Side-chain substitutions in an antibody Fv directed at an HxlR-type helix-turn-helix protein

The starting design is an antibody Fv whose heavy and light chain loops rest on the helices and strands of an HTH hxlR-type domain-containing protein from Veillonella. All structures and effects described here are computed from a predictive model, not measured.

Target sequence: MSTETKSVKHKKEKPTPCPSTICPVSVTLEIISGKWKGIILYHLFSGNKRFSELKALIEGVTHRSLTLQLRELEEDGIITRTVFPVIPPHVEYALSPLGRTMEPIINAMYDWGVAYSKLDIKETQNSVSN

Starting design: VH: EVKLLESGPGLVQPSQTLSLTCTVSGFSLTEHEVSWVRQPPGKGLEWIAAIYDDGDKDYNSALKSRLSINRDTSKSQVFLKMNSLQTEDTAIYFCTREEFQEEFDYWGPGTMVTVSS VL: DIQMTQSPPSLSASLGDKVTITCQASQDIKIDLAWYQQKPGKAPRQLIRYAMLLELGTPSRFSGSGSGRDFSFSISNVASEDIASYYCLQYRGLYTFGAGTKLEIK

Here is the predicted structure of the unmutated complex.
């Protein structure tokens, strides 16, 4: 019920410094960069989707933008396409095993976004500037 | 019913500018991409330009310096201009809509363009 | 740019034969390859997308296979209506067609 506070003594661990050339945080940010990639992944956690289903779920995305961002996710190994040679034949997008491991990241982004959206920071700033 | 129809001058002289129009019906240019593909007599197909649902554009790399693609979404028209025509630009010019995710490919009947003195 | 090498440039077949056409991409295009049929004086018609998925109305004697860089298109039980030129198209990058294969019936 309540969050358990660890009574066992823990040594506070310092964050590992980023490498001088490429920070691992930057690697993750590049994978999910773009306006729609995080939202695409969010919707794929509930199951495979056809292109048209993703387009309908993501308000404001154009056919071109969705095509390009799905292609980039595929190049990065985060999603795969499954071809179903059935009647009618179709293609579905799915998370790869690697892409599935991003679920905690995307869920954390979602939760933080919900909490941030409940703050009045932007409305207060807009009211003051008017 | 989806339809595409090309129109153009037929015969043009070298060094002039080609202007082609693709008039579409049965779909919105803001929801689908349109491409131009040409075919010289007795030769294969060559893609030359596309305009996408959001107005973004792509051009064949070898022809890019001479090409311009535009559209008027309210008139359901796509325009292709090609500068500095040469006799090698003689071809049938097709406009086509590709929707390879879920639907059939659609082509116009093509319009012949002859570049000759 | 992605180049498509299509072979052979022409084929002669007897009715009922199986014929095979190949396309090789200069780089990995995954499954983003289509096959087109063009009869003389007509606009091309898409037969296959995603390398192997038959379009609605494509007879089952047509087939496609491959992924990555190497792709095949086959017609089993060739019929007189199959006299046409056939083209592969890659749509992973800027669209490029193969040079085409002309099929004749001997």
């Amino acid at each position: 019920m309540s969050t358990e506070t660890k009574s066992v003594k823990h040594k506070k661990e310092k964050p590992t410094p980023c490498p001088s050339t490429i920070c691992p945080v930057s690697v993750t940010l590049e994978i999910i960069s773009g306006k729609w990639k995080g939202i695409i992944l969010y919707h794929l956690f509930s199951g495979n989707k056809r292109f048209s289903e993703l387009k309908a779920l993501i308000e404001g995305v154009t056919h071109r933008s969705l095509t390009l961002q799905l292609r980039e996710l595929e190049e990065d190994g985060i999603i795969t396409r499954t071809v179903f040679p059935v009647i009618p034949p179709h293609v579905e997008y799915a998370l790869s095993p690697l892409g599935r491991t991003m679920e905690p990241i995307i869920n954390a982004m979602y939760d933080w976004g919900v909490a941030y959206s409940k703050l009045d920071i932007k409305e207060t700033q807009n009211s003051v500037s008017n | 019913e989806v339809k595409l129809l090309e129109s153009g001058p037929g015969l043009v002289q070298p060094s002039q500018t080609l202007s082609l129009t693709c008039t579409v019906s049965g779909f919105s240019l803001t929801e689908h991409e349109v491409s131009w593909v040409r075919q010289p007599p007795g030769k294969g197909l060559e893609w030359i330009a596309a305009i996408y649902d959001d107005g973004d554009k792509d051009y064949n790399s070898a022809l890019k310096s001479r090409l311009s693609i535009n559209r008027d979404t309210s008139k359901s028209q796509v325009f292709l201009k090609m500068n500095s025509l040469q006799t090698e630009d003689t071809a049938i010019y097709f406009c086509t809509r590709e929707e390879f995710q879920e639907e059939f490919d659609y082509w116009g009947p093509g319009t012949m363009v002859t570049v000759s003195s | 740019d992605i180049q498509m090498t299509q072979s052979p440039p022409s084929l002669s077949a007897s009715l009922g034969d199986k014929v095979t056409i190949t396309c090789q991409a200069s780089q990995d295009i995954k499954i983003d390859l289509a096959w087109y049929q063009q009869k003389p004086g007509k606009a091309p018609r898409q037969l296959i997308r995603y390398a192997m998925l038959l379009e609605l109305g494509t007879p089952s004697r047509f087939s496609g296979s491959g992924s990555g860089r190497d792709f095949s298109f086959s017609i089993s039980n060739v019929a007189s209506e199959d006299i046409a030129s056939y083209y592969c198209l890659q749509y992973r990058g800027l669209y490029t067609f193969g040079a085409g294969t002309k099929l004749e019936i001997k």

Binder residues carry the prefix H: or L:, numbered sequentially along each chain, and target residues have no prefix. CDR-H2 surrounds the helical residue R64, with salt bridges from H:D56 and H:D58, while H:Q101 reaches F51 and Y93. In the light chain, CDR-L2 covers a largely nonpolar patch including V83, P89 and V91, L:D32 pairs with R81, and L:R92 lies among R71, E74 and E75. Each candidate is compared with the baseline, the best design up to that point.

For the candidate carrying H:D56W and L:M52W, predicted association with the target is on par with the baseline. H:W56 trades a salt bridge for packing against R64, and L:W52 lies on P85 where the methionine lay on V83. H:D58 also loses its bridge to R64, but H:D54 forms one, so the acidic residues of this loop may be able to cover for each other. Neither substitution is retained.

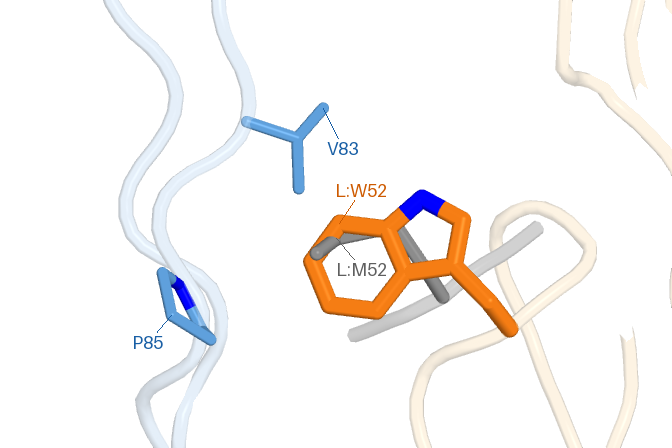
L:M52W is shown near V83 and P85, with the old side chain in gray, the new one in orange and target residues in blue. Dashes in these pictures mark polar contacts in a single prediction; some don't hold up in repeat predictions, and the text doesn't count them.

The effect of L:L53F, in CDR-L2, is predicted to be favorable for binding. The phenylalanine keeps the leucine's contacts with V83, P85 and P89, and touches F84 in place of H90. Nearby, L:R49 settles on P89 and H:F104 on P88, although H:Q101 loses its hydrogen bond to Y93. The gain may owe as much to this resettling as to the ring itself. This candidate becomes the baseline.

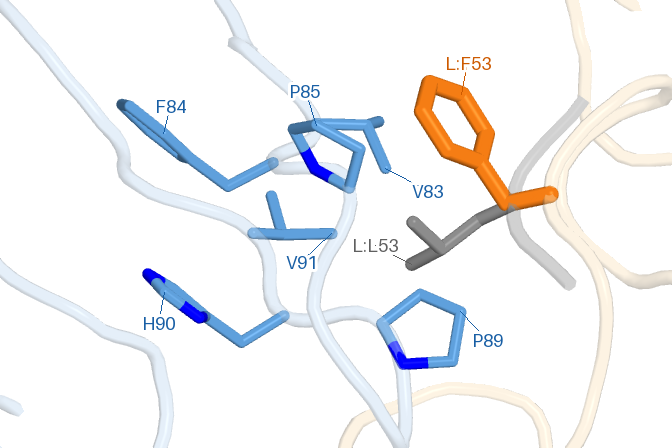
L:L53F is shown with V83, F84, P85, P89, H90 and V91.

H:F104E, in CDR-H3, registers as a possible gain in predicted affinity. The phenylalanine packed against P88, whereas the glutamate makes no lasting contact. The benefit therefore seems indirect, as the rest of the loop acquires hydrogen bonds from H:E99 to H63, from H:Q101 to Y93 and from H:E102 to the backbone of S52. The substitution is carried forward.

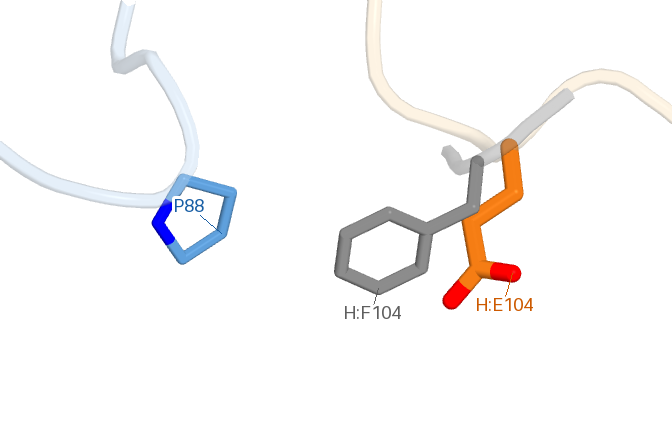
H:F104E is shown beside P88.

Here L:Y50G lowers predicted binding. The CDR-L2 tyrosine spans V83, P89 and V91, and glycine, lacking a side chain, holds none of them. Leaving this nonpolar surface uncovered is the likely cost, and the tyrosine stays.

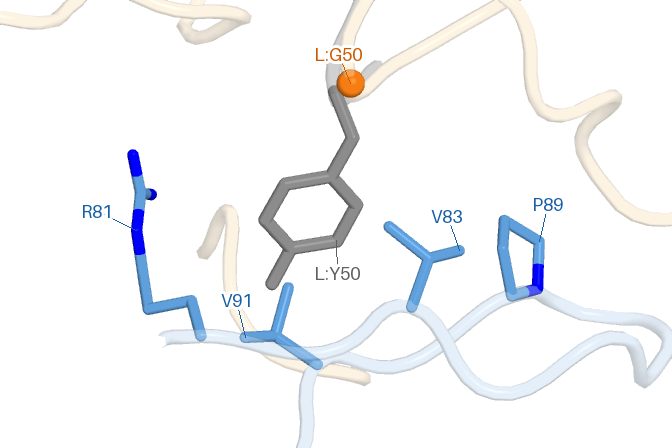
L:Y50G is shown with R81, V83, P89 and V91.

In this model, L:L54A appears to leave the binder no better or worse at binding the target. The leucine only grazes I87 and P89, and the alanine is similarly loose against the loop from V86 to P89. There is apparently little packing to lose at this edge of CDR-L2, and the baseline stands.

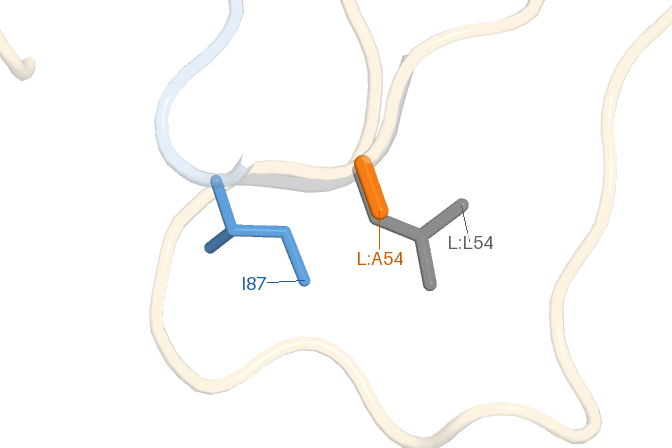
L:L54A is shown beside I87.

With H:E102D and L:R92E together, predicted association is disfavored relative to the baseline. The shorter H:D102 keeps the salt bridge to R50 and the hydrogen bonds to S52, but loses the bond to the backbone of F51. In CDR-L3, L:E92 gives up salt bridges to E74 and E75 and a backbone hydrogen bond to R71, and puts a negative charge near E75. Either change could be responsible, and both are discarded.

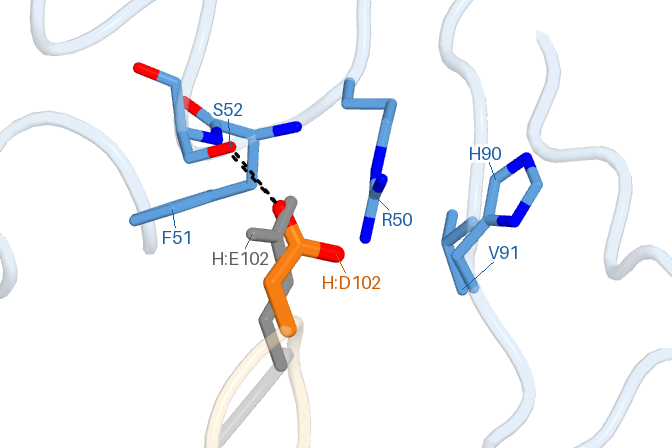
H:E102D is shown with R50, F51, S52, H90 and V91.

The modelled effect of H:Y52K is strongly unfavorable for binding. In the baseline, this CDR-H2 tyrosine both packs against R64 and hydrogen bonds to it. Lysine still lies against the arginine, but replaces the bond with a like charge, and H:D54 loses its hydrogen bond to T62. Repulsion in a site otherwise arranged to receive a cation plausibly explains the large loss. The tyrosine is kept.

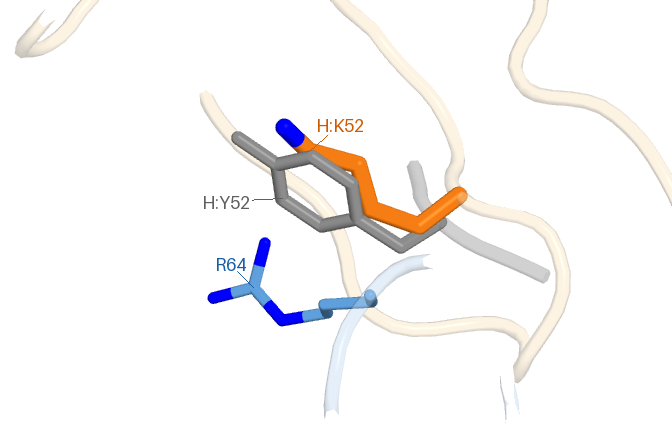
H:Y52K is shown beside R64.

The pair L:M52I and L:F53L points to a possible gain in predicted affinity. The methionine has no stable contact in the baseline, whereas the branched isoleucine packs on V83. Leucine, restored at L:53, keeps V83 and P89 but releases F84 and P85, and L:I31 regains a contact with R81. The isoleucine may more than compensate for the lost ring, although its contribution is not isolated. Both substitutions enter the baseline.

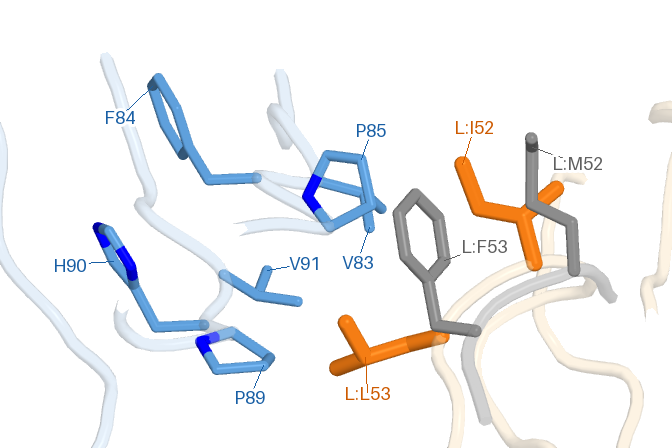
L:M52I and L:F53L are shown with V83, F84, P85, P89, H90 and V91.

Together, H:E98L and L:L53G raise predicted binding. H:98, in CDR-H3, has no persistent target contact as either residue, so the contacts do not explain any part it plays. L:G53 gives up the leucine's packing and only brushes P89, but L:R49 now packs on P89 and L:Y50 extends to P89 and H90. Since phenylalanine, leucine and glycine at L:53 each appear in an improved candidate, the seating of its neighbors may matter more than its size. Both changes are carried forward, with the credit unresolved.

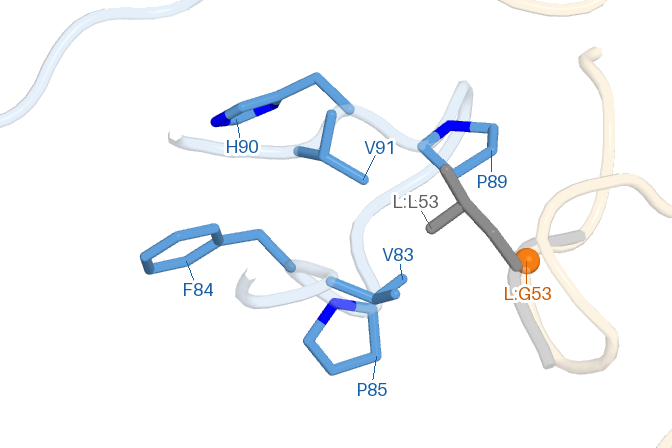
L:L53G is shown with V83, F84, P85, P89, H90 and V91.

L:R92N appears to leave the modelled binder about as good at binding the target as before. Asparagine loses the salt bridges to E74 and E75, but also removes a positive charge from beside R71 and R81, and the backbone hydrogen bond to R71 survives. L:K30 takes up a salt bridge with E75, and the backbone of L:Y91 bonds to R71. These exchanges seem to balance, and the baseline is unchanged.

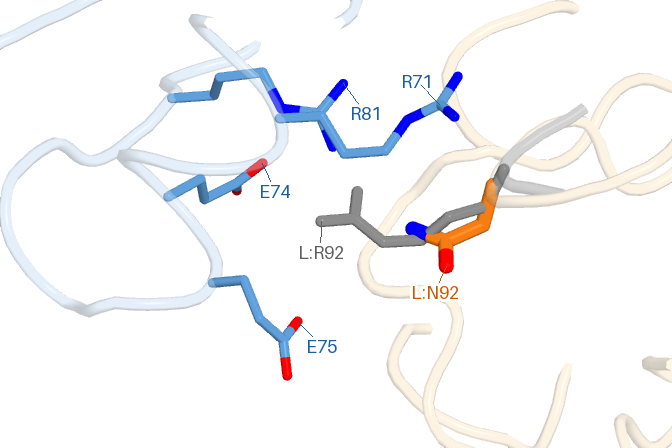
L:R92N is shown with R71, E74, E75 and R81.

For the binder carrying H:D53N, predicted association is weaker than for the baseline. The CDR-H2 aspartate packs on T62 and H63 and hydrogen bonds to the backbone of H63 and R64. Asparagine, though nearly the same size, makes only glancing contact, and H:D54 lets go of T62 as well. A carboxylate is probably the better acceptor for these backbone amides near the start of a helix, so the aspartate remains.

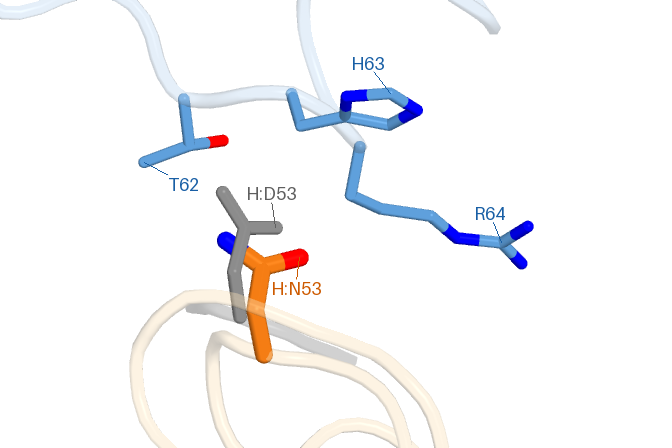
H:D53N is shown with T62, H63 and R64.

The predicted effect of L:R92A is neutral for binding. Like asparagine, alanine loses the salt bridges and keeps the backbone bond to R71, with the same compensation from L:K30 and L:Y91. The arginine side chain thus seems dispensable. The earlier loss with L:R92E may instead reflect the added negative charge, the missing backbone bond or the accompanying H:E102D. The baseline keeps its arginine.

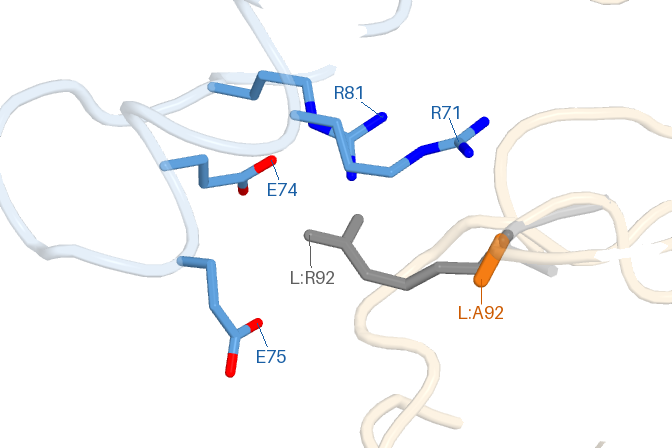
L:R92A is shown with R71, E74, E75 and R81.

H:D54E probably makes little difference to predicted affinity. The longer glutamate preserves the hydrogen bond to T62 and the packing on T62 and R64, and adds a bond to S65, while H:D53 loses its packing on H63. Either acid appears to fit here, and the substitution is not adopted.

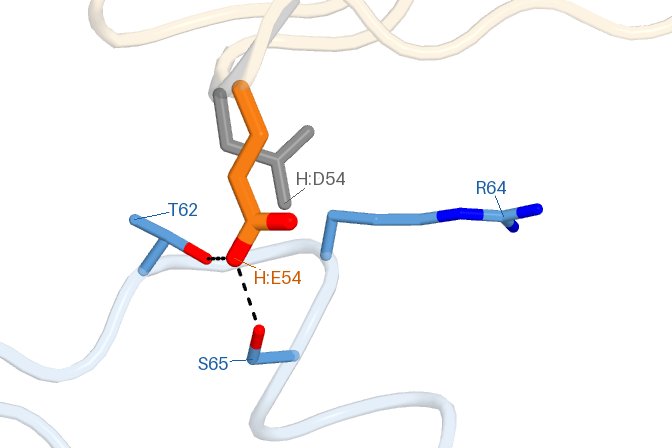
H:D54E is shown with T62, R64 and S65.

Here L:D32E with L:Y50R sharply lowers predicted binding. In CDR-L1, L:E32 keeps the salt bridge to R81 and adds one to R71. L:R50 still touches V83 and V91, but loses P89 and H90 and brings a positive charge close to R81, while L:R49 also leaves P89. The tyrosine replacement is the likelier cause, given the result with L:Y50G, but the pair is not separated. Neither is retained.

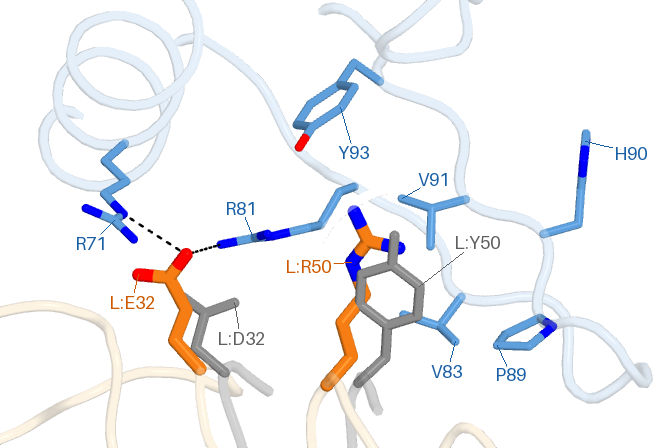
L:D32E and L:Y50R are shown with R71, R81, V83, P89, H90, V91 and Y93.

The best design overall combines H:E98L, H:F104E, L:M52I and L:L53G. It is predicted to bind far better than the starting design, and its interface is modelled with confidence.

Final design: VH: EVKLLESGPGLVQPSQTLSLTCTVSGFSLTEHEVSWVRQPPGKGLEWIAAIYDDGDKDYNSALKSRLSINRDTSKSQVFLKMNSLQTEDTAIYFCTRLEFQEEEDYWGPGTMVTVSS VL: DIQMTQSPPSLSASLGDKVTITCQASQDIKIDLAWYQQKPGKAPRQLIRYAIGLELGTPSRFSGSGSGRDFSFSISNVASEDIASYYCLQYRGLYTFGAGTKLEIK

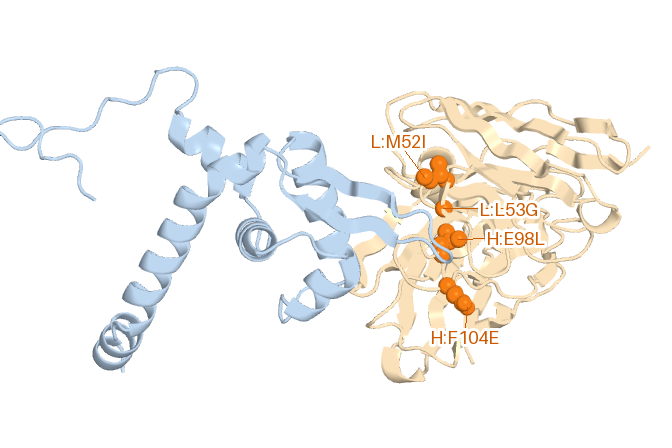
The whole final complex is shown with the target in pale blue, the binder in pale orange and the side chains that differ from the start as orange spheres.

The predictions favor a binder that meets the target's basic regions with acidic and aromatic groups and covers its nonpolar patch. Around T62, H63 and R64, they favor tyrosine at H:52, aspartate at H:53 and either acid at H:54, with H:D56 and H:D58 supplying salt bridges. Over V83, P89, H90 and V91, they favor the aromatic ring of L:Y50, accompanied in the best design by isoleucine at L:52 and glycine at L:53. That design also pairs H:E102 with R50 and S52 and L:D32 with R81, and has glutamate at H:104, apparently for its effect on the rest of CDR-H3. L:54 tolerates alanine, and L:92 tolerates small neutral residues that keep its backbone bond to R71. The changes to avoid are a positive charge beside R64, removal of the carboxylate at H:53 and loss of the ring at L:50, with a more tentative caution against new like charges near R81 or E75.